# Side-chain swaps in a minibinder against a bacterial MIP18 family-like domain

Target, a bacterial MIP18 family-like domain-containing protein: MRMDYSQTLSLSRDTRATIIPAGDPVVLPAGTEATITQALGGTVTIRTNSGLFRLTAQEWDSLGVELAAQLAAEAEAAEKTVDGERFSEDIVWEAMKGCFDPEIPVNIVDLGLVYDLRCTPATQEGQYEVAVKMTLTAQGCGMGPVIADDAKQRIEALASVSSASVDIVWDPPWTPHMISPEGRQRLGLE

Starting binder, 65 residues: DLEELYEKFEKVKDENDDDDEGELYQELYRIYREFRKKNGLGGSSDESLELRRELIIFIIILILR

The predicted pose of the binder on its target:
Amino acid sequence: MRMDYSQTLSLSRDTRATIIPAGDPVVLPAGTEATITQALGGTVTIRTNSGLFRLTAQEWDSLGVELAAQLAAEAEAAEKTVDGERFSEDIVWEAMKGCFDPEIPVNIVDLGLVYDLRCTPATQEGQYEVAVKMTLTAQGCGMGPVIADDAKQRIEALASVSSASVDIVWDPPWTPHMISPEGRQRLGLE
Amino acid sequence: DLEELYEKFEKVKDENDDDDEGELYQELYRIYREFRKKNGLGGSSDESLELRRELIIFIIILILR
């Protein structure tokens, strides 16, 4: 069951955030009024009078003890749904579906942003190294490093993954034809 | 002016009718970004967020047609 995040709240402390879509770091002062606009995939987007900002889990306590606990519980539950006894590329694909574009509310897999996935055995038995090449929908968005890091962290959270790298590439340029049937359905296109 | 923006999107699509759809998306996104800056849509009001999503989805639909 999803919790209602639409309430206005006041940040309990100075909060580190990333400006959307520029990607620049900023500190939001304690007392800033905010509304959660997106809480998908273990990251939170808030709206303030000065714009949109992304908060990682390290900053969620500033949203209040109850809400931070709810967000953490939802993130933990989502992680459990991808946990399996045997490694396969499928669990990596599912992990990446938890990572969303900040402007288009569709995960990076269904947007067609993931161009290449390679999984190779690591030196530790039962462990894998994962390499991903992905793109962004537009070059004017400064969120690339943030999204790439989000995907990397999700892949590295898998029990069988020892390391992951996520590289942003621009060739070929993304086109809307790369959106999957599920992505098109979520956008109301089919 | 929103109607002028939609008309400009359609004009740019018509002028680039058959080639590299990735470059076309980037051009339309650039036009959208300039409109967003000029009209103060970088803010986070519900109306601003909804409009930005509608414009991006319109660009996607326009290219897919």

The binder's second and third helices lay across a site formed by the target's loops around Glu103, Thr137 and Trp174, with helical Pro176 and Leu187 and strand residues Arg47 and Leu52 nearby. All structures and binding outcomes here were computationally predicted, and none was measured.

Each step was compared with the incumbent, the best design up to that point. Residues belong to the binder unless assigned to the target.

## The two helices and their connecting loop

The first step put lysine in place of Arg33 and Arg53, phenylalanine in place of Arg52, and valine in place of Ile60. Arg33 and Arg53 had only grazed the target, whereas Arg52 lay against target Leu52, and Ile60 against target Pro176 and Ile179. The variant scored far below the incumbent. Phe52 found no steady partner and Val60 retained only target Pro176, suggesting that lost packing contributed.

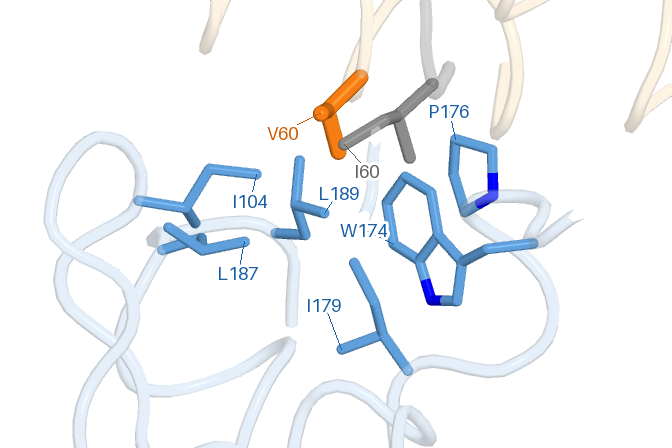
Valine in place of Ile60 near target Pro176 and Ile179, with the old side chain gray, the new orange and target residues blue. Dashes in these pictures mark polar contacts in a single prediction; the discussion ignores those that don't recur across predictions.

Next came tyrosine in place of Glu21, isoleucine in place of Tyr25, valine in place of Arg52 and phenylalanine in place of Ile56. The old residues had touched, respectively, target Thr175 and His177; Thr137, Trp174 and Pro176; Leu52; and Glu103 and Ile104. This design ranked far worse. It could not be placed reliably, leaving individual effects unresolved.

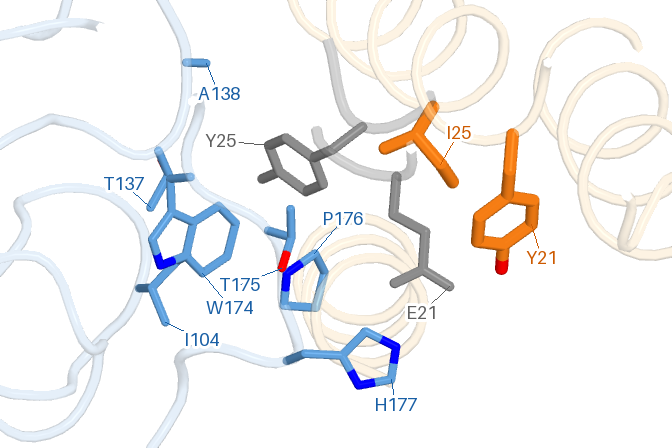
Ile25 and Tyr21, overlaid on the earlier pose, near target Trp174, Pro176 and His177.

Step three placed tyrosine at Leu49, which rested on target Thr37, and threonine at Arg53, which brushed target Gln38, Glu103 and Pro105. The pair was predicted to be tolerated. Tyr49 kept the leucine's contact and Thr53 made no lasting one, so the interface changed little.

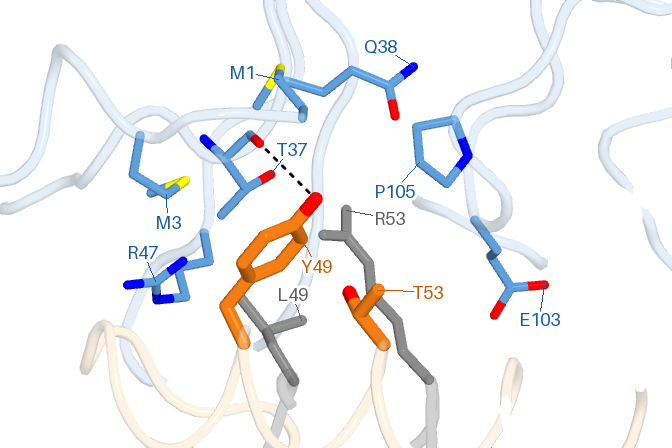
Tyrosine in place of Leu49 and threonine in place of Arg53, near target Thr37 and Glu103.

Threonine in place of Arg53 was then combined with tyrosine in place of loop residue Asp46, a salt-bridge partner of target Arg47. The design scored above the incumbent, and both swaps were carried forward. Tyr46 had no steady contact, but Thr53 now hydrogen-bonded to the backbone of target Glu103 and met target Pro105. Target Glu103 also gained a hydrogen bond from Tyr32 and a salt bridge from Arg52. Better pairing of this acid plausibly helped, although threonine had not produced it in the previous step.

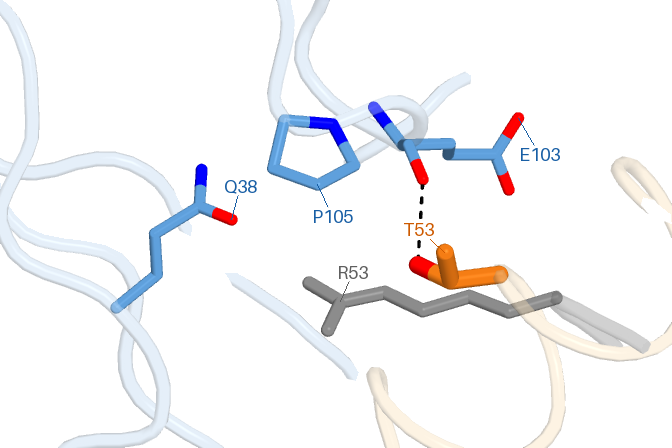
Threonine in place of Arg53 beside target Gln38, Glu103 and Pro105.

Step five introduced threonine at Arg33, which bonded to the backbone of target Gly140, and at Arg52, which reached target Ile20, Leu52 and Glu103. Valine replaced Ile60 and isoleucine replaced Leu64, both neighbors of target Pro176. The set was predicted to be severely damaging. Ile64 stayed in contact, but the threonines lost the arginines' bonds and Val60 only skimmed the surface, probably because these side chains were too short.

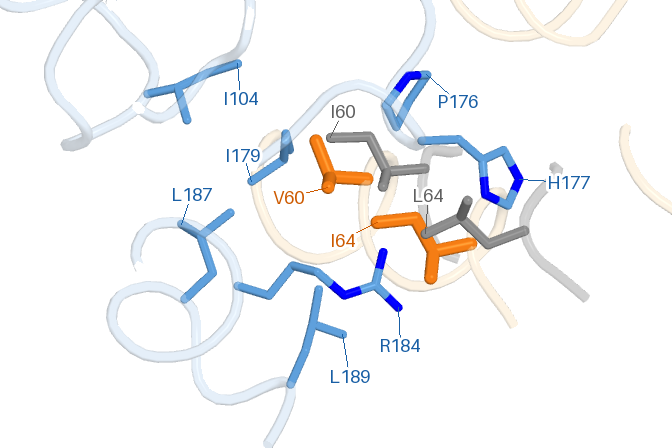
Isoleucine in place of Leu64 and valine in place of Ile60, near target Pro176, His177 and Ile179.

Arginine was tried in place of Glu21, a hydrogen-bond partner of target His177, with aspartate in place of Glu47, which was in marginal contact with target Arg47 and Leu52. The result fell far below the incumbent. No dependable pose emerged; a long, positive side chain may suit the histidine's surroundings poorly.

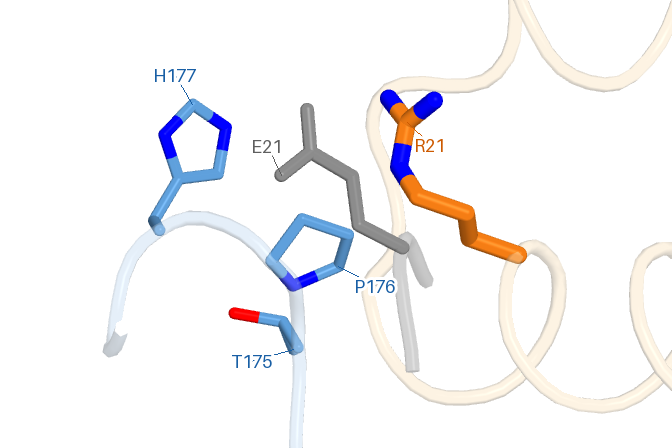
Arginine in place of Glu21, overlaid on the earlier pose, near target Thr175 and His177.

## The surface around target Pro176

Step seven put phenylalanine in place of Gly22, which skirted target Pro173, and alanine in place of Ile60, which sat on target Trp174, Pro176 and Ile179. Methionine replaced Gln26 and asparagine replaced Thr53, both of which had bonded to target backbone. The design ranked much worse. Its placement was uncertain, so crowding at position 22 and underfilling at 60 remained only possible causes.

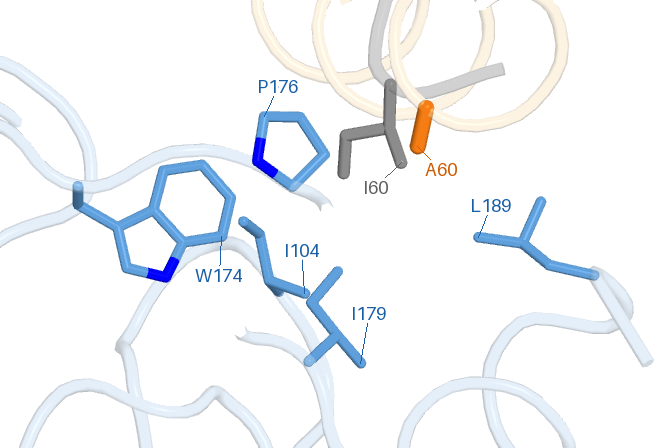
Alanine in place of Ile60 near target Trp174, Pro176 and Ile179.

Alanine then replaced both Asp19, which had no steady partner, and Gly22. Phenylalanine went in place of Ile60 on the nonpolar patch around target Pro176, and arginine in place of Ile61, which lay on target Leu189. The combination was predicted to be advantageous and became the incumbent. Phe60 kept the isoleucine's partners and added target Ile104, Leu187 and Leu189. Arg61 still met target Leu189 while bonding to the backbone of target Gly188; Ala22 settled on target Pro173, and Ala19 stayed free. Fuller burial of the patch was a likely benefit, though no swap was isolated.

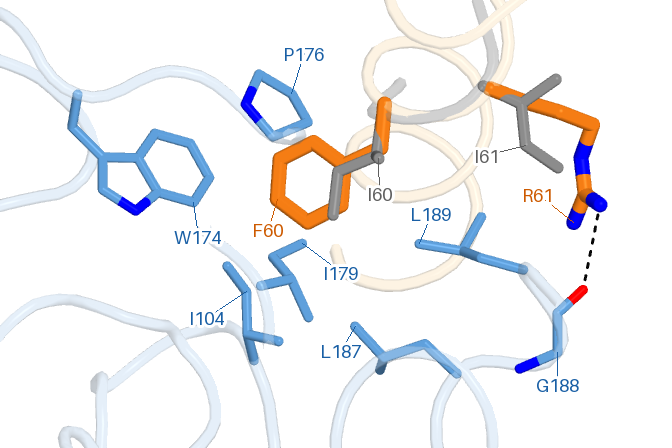
Phenylalanine in place of Ile60 and arginine in place of Ile61, near target Trp174, Gly188 and Leu189.

Step nine placed valine at Phe60, which spanned that patch, and isoleucine at Leu49, by now against target Gly51 and Glu103. It scored below the incumbent. Val60 held only target Pro176, Ile49 made glancing contacts, and Arg52 and Thr53 lost their bonds to target Glu103. Valine again appeared too small, although Ile49 may have shared responsibility.

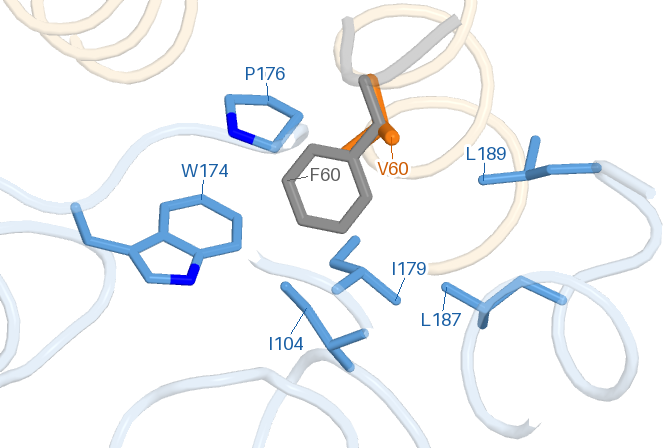
Valine in place of Phe60 among target Ile104, Trp174, Pro176 and Leu187.

## The margins of the site

Proline in place of Glu21, the partner of target His177, accompanied tyrosine in place of Leu49, beside target Gly51 and Glu103. The ranking hardly moved. Pro21 rested against the histidine, and Tyr49 kept the leucine's partners while adding target Ser50. The glutamate's hydrogen bond thus seemed dispensable.

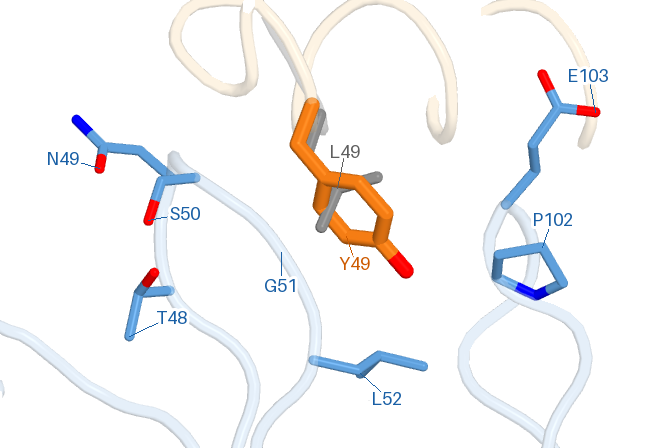
Tyrosine in place of Leu49 near target Ser50, Gly51 and Glu103.

Step eleven put leucine in place of Tyr32, which bonded to target Glu103, and glutamate in place of Leu64, which contacted target Pro176, His177 and Leu189. Methionine replaced Glu47 and isoleucine replaced Glu50, both largely clear of the target. Heavy damage to binding was predicted. The binder shifted, Leu32 lost contact, and Glu64 came close to target Glu190. Charge repulsion and poorer pairing of target Glu103 could each have contributed.

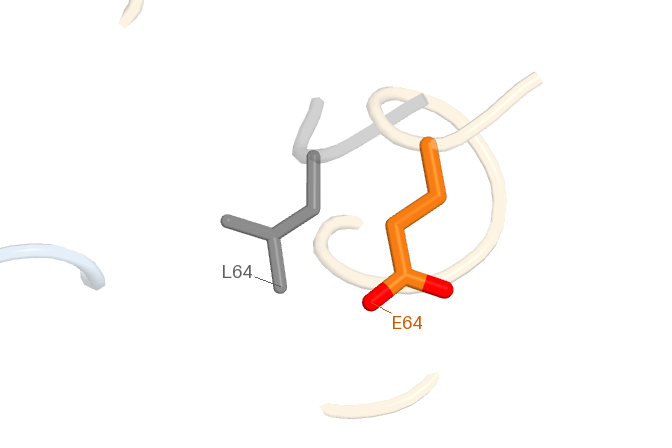
Glutamate in place of Leu64, with the old binder overlaid on the new pose and no target residue near enough to draw.

Histidine next replaced Tyr25, which bonded to the backbone of target Thr137 and lay on target Trp174 and Pro176, while valine replaced Ile63, also on that proline. The variant scored level with the incumbent. His25 preserved these interactions, presumably because it too offers a flat ring with a hydrogen-bond donor, and Val63 still reached the proline.

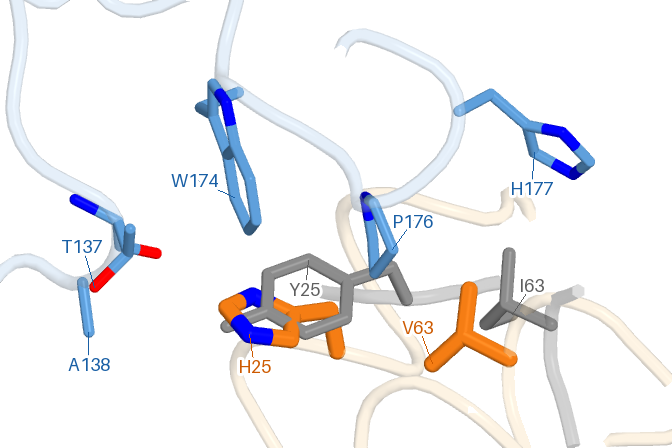
Histidine in place of Tyr25 and valine in place of Ile63, near target Thr137, Trp174 and Pro176.

In the binder's loop, methionine went in place of Ser44 and lysine in place of Glu47, neither of which had a steady partner. The swaps were predicted to be neutral. Met44 merely brushed target Asn49 and Lys47 remained free, which probably explained why reversing a charge mattered so little.

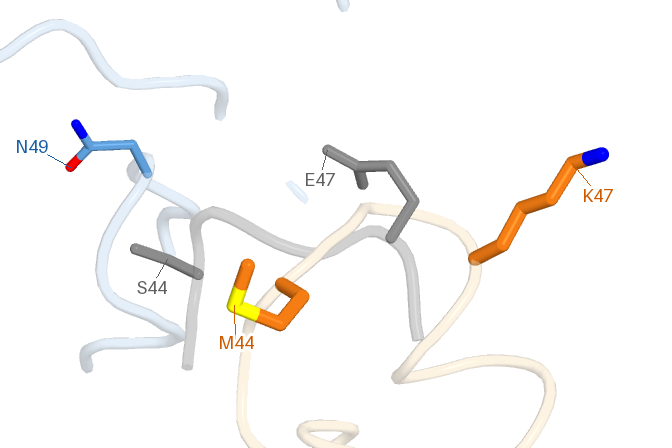
Lysine in place of Glu47 and methionine in place of Ser44, with the old binder overlaid on the new pose, near target Asn49.

## The neighborhood of target Glu103 and Thr137

Step fourteen placed arginine at Gln26, bonded to the backbone of target Thr137, and leucine at Arg36, salt-bridged to target Glu103. It ranked about the same. Both interactions vanished, as did the bond from Tyr29 to that glutamate, whose remaining partners perhaps sufficed.

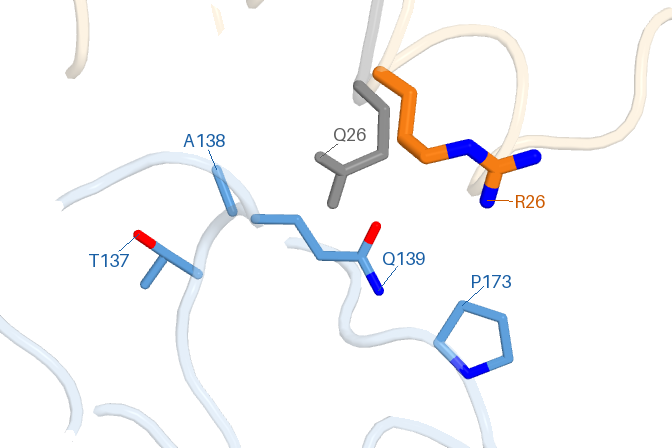
Arginine in place of Gln26 near target Thr137, Gln139 and Pro173.

Glutamine then replaced Glu21 at target His177, glutamate replaced Ala22 at target Pro173, leucine replaced Tyr29 at target Glu103 and Ala138, and methionine replaced the unengaged Glu47. Predicted binding was essentially unchanged. Gln21, Glu22 and Leu29 stayed against the target and Met47 grazed it. Retained packing may have offset the lost hydrogen bonds, which included that of Tyr32.

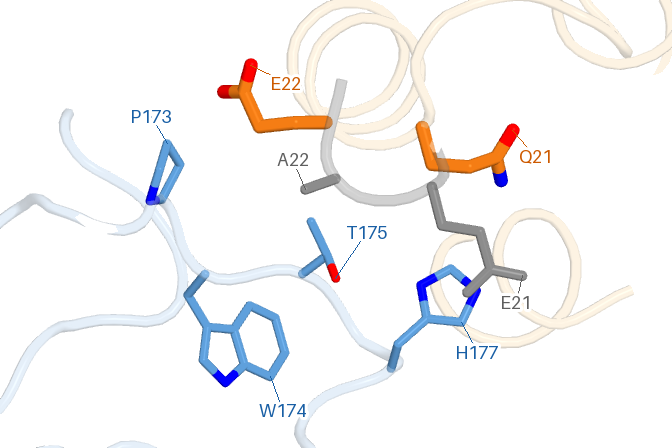
Glutamate in place of Ala22 and glutamine in place of Glu21, near target Pro173, Thr175 and His177.

Step sixteen used histidine in place of Ile56, which lay on target Glu103 and Ile104, and leucine in place of Phe60 on the nonpolar patch. The design neither rose nor fell appreciably. His56 kept its packing and hydrogen-bonded to the glutamate, while Leu60 covered much of the patch, suggesting that an aromatic ring was not essential there.

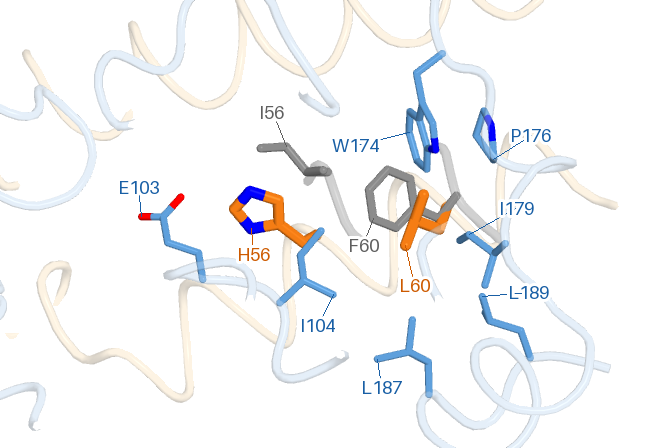
Leucine in place of Phe60 and histidine in place of Ile56, near target Glu103, Ile104 and Pro176.

Serine in place of Tyr32 and phenylalanine in place of Arg52 altered a hydrogen-bond donor and a salt-bridge partner of target Glu103. This variant scored far below the incumbent. Ser32 fell out of contact, Phe52 lay against the acid without balancing its charge, and Ile56 lost touch with it. Covering a carboxylate while removing its polar partners was probably costly.

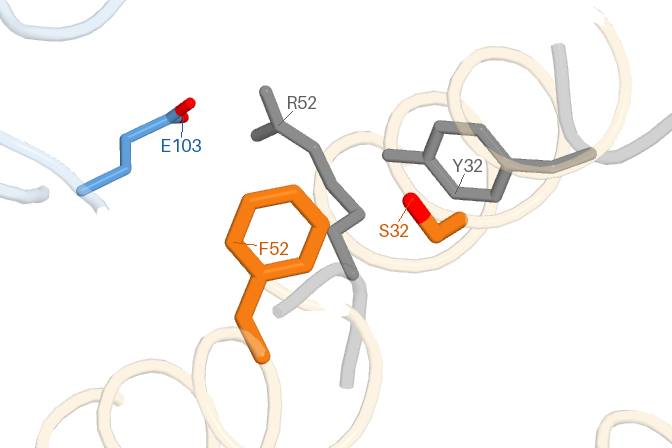
Phenylalanine in place of Arg52 and serine in place of Tyr32, beside target Glu103.

## What the predictions favor

The best design came from step eight and carried Ala19, Ala22, Tyr46, Thr53, Phe60 and Arg61. It ranked better than the start, with a confidently predicted interface.

Its sequence was: DLEELYEKFEKVKDENDDADEAELYQELYRIYREFRKKNGLGGSSYESLELRTELIIFIFRLILR

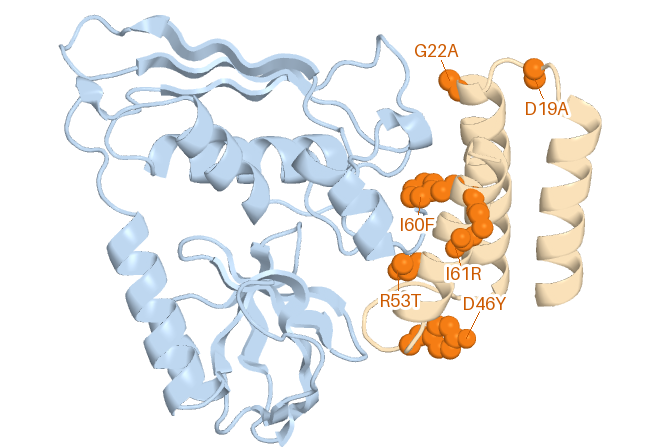
The final complex, with the target pale blue, the binder pale orange and side chains differing from the start as orange spheres.

The predictions favored a large hydrophobic residue at binder position 60, phenylalanine or possibly leucine, covering target Trp174, Pro176 and Ile179. A donor-bearing ring at 25 and nonpolar residues at 63 and 64 flanked it, with Arg61 reaching target backbone. They also favored polar partners around target Glu103, particularly Arg52 and Tyr32, supported by Thr53. Every design replacing Arg52 or Tyr32 ranked far worse, although neither was changed alone. Positions 26, 29, 36, 44 and 47 were more permissive.

The features to avoid, each inferred from combined swaps, were valine or alanine at 60, an acid at 64, arginine or tyrosine at 21, and the joint removal of Tyr32 and Arg52.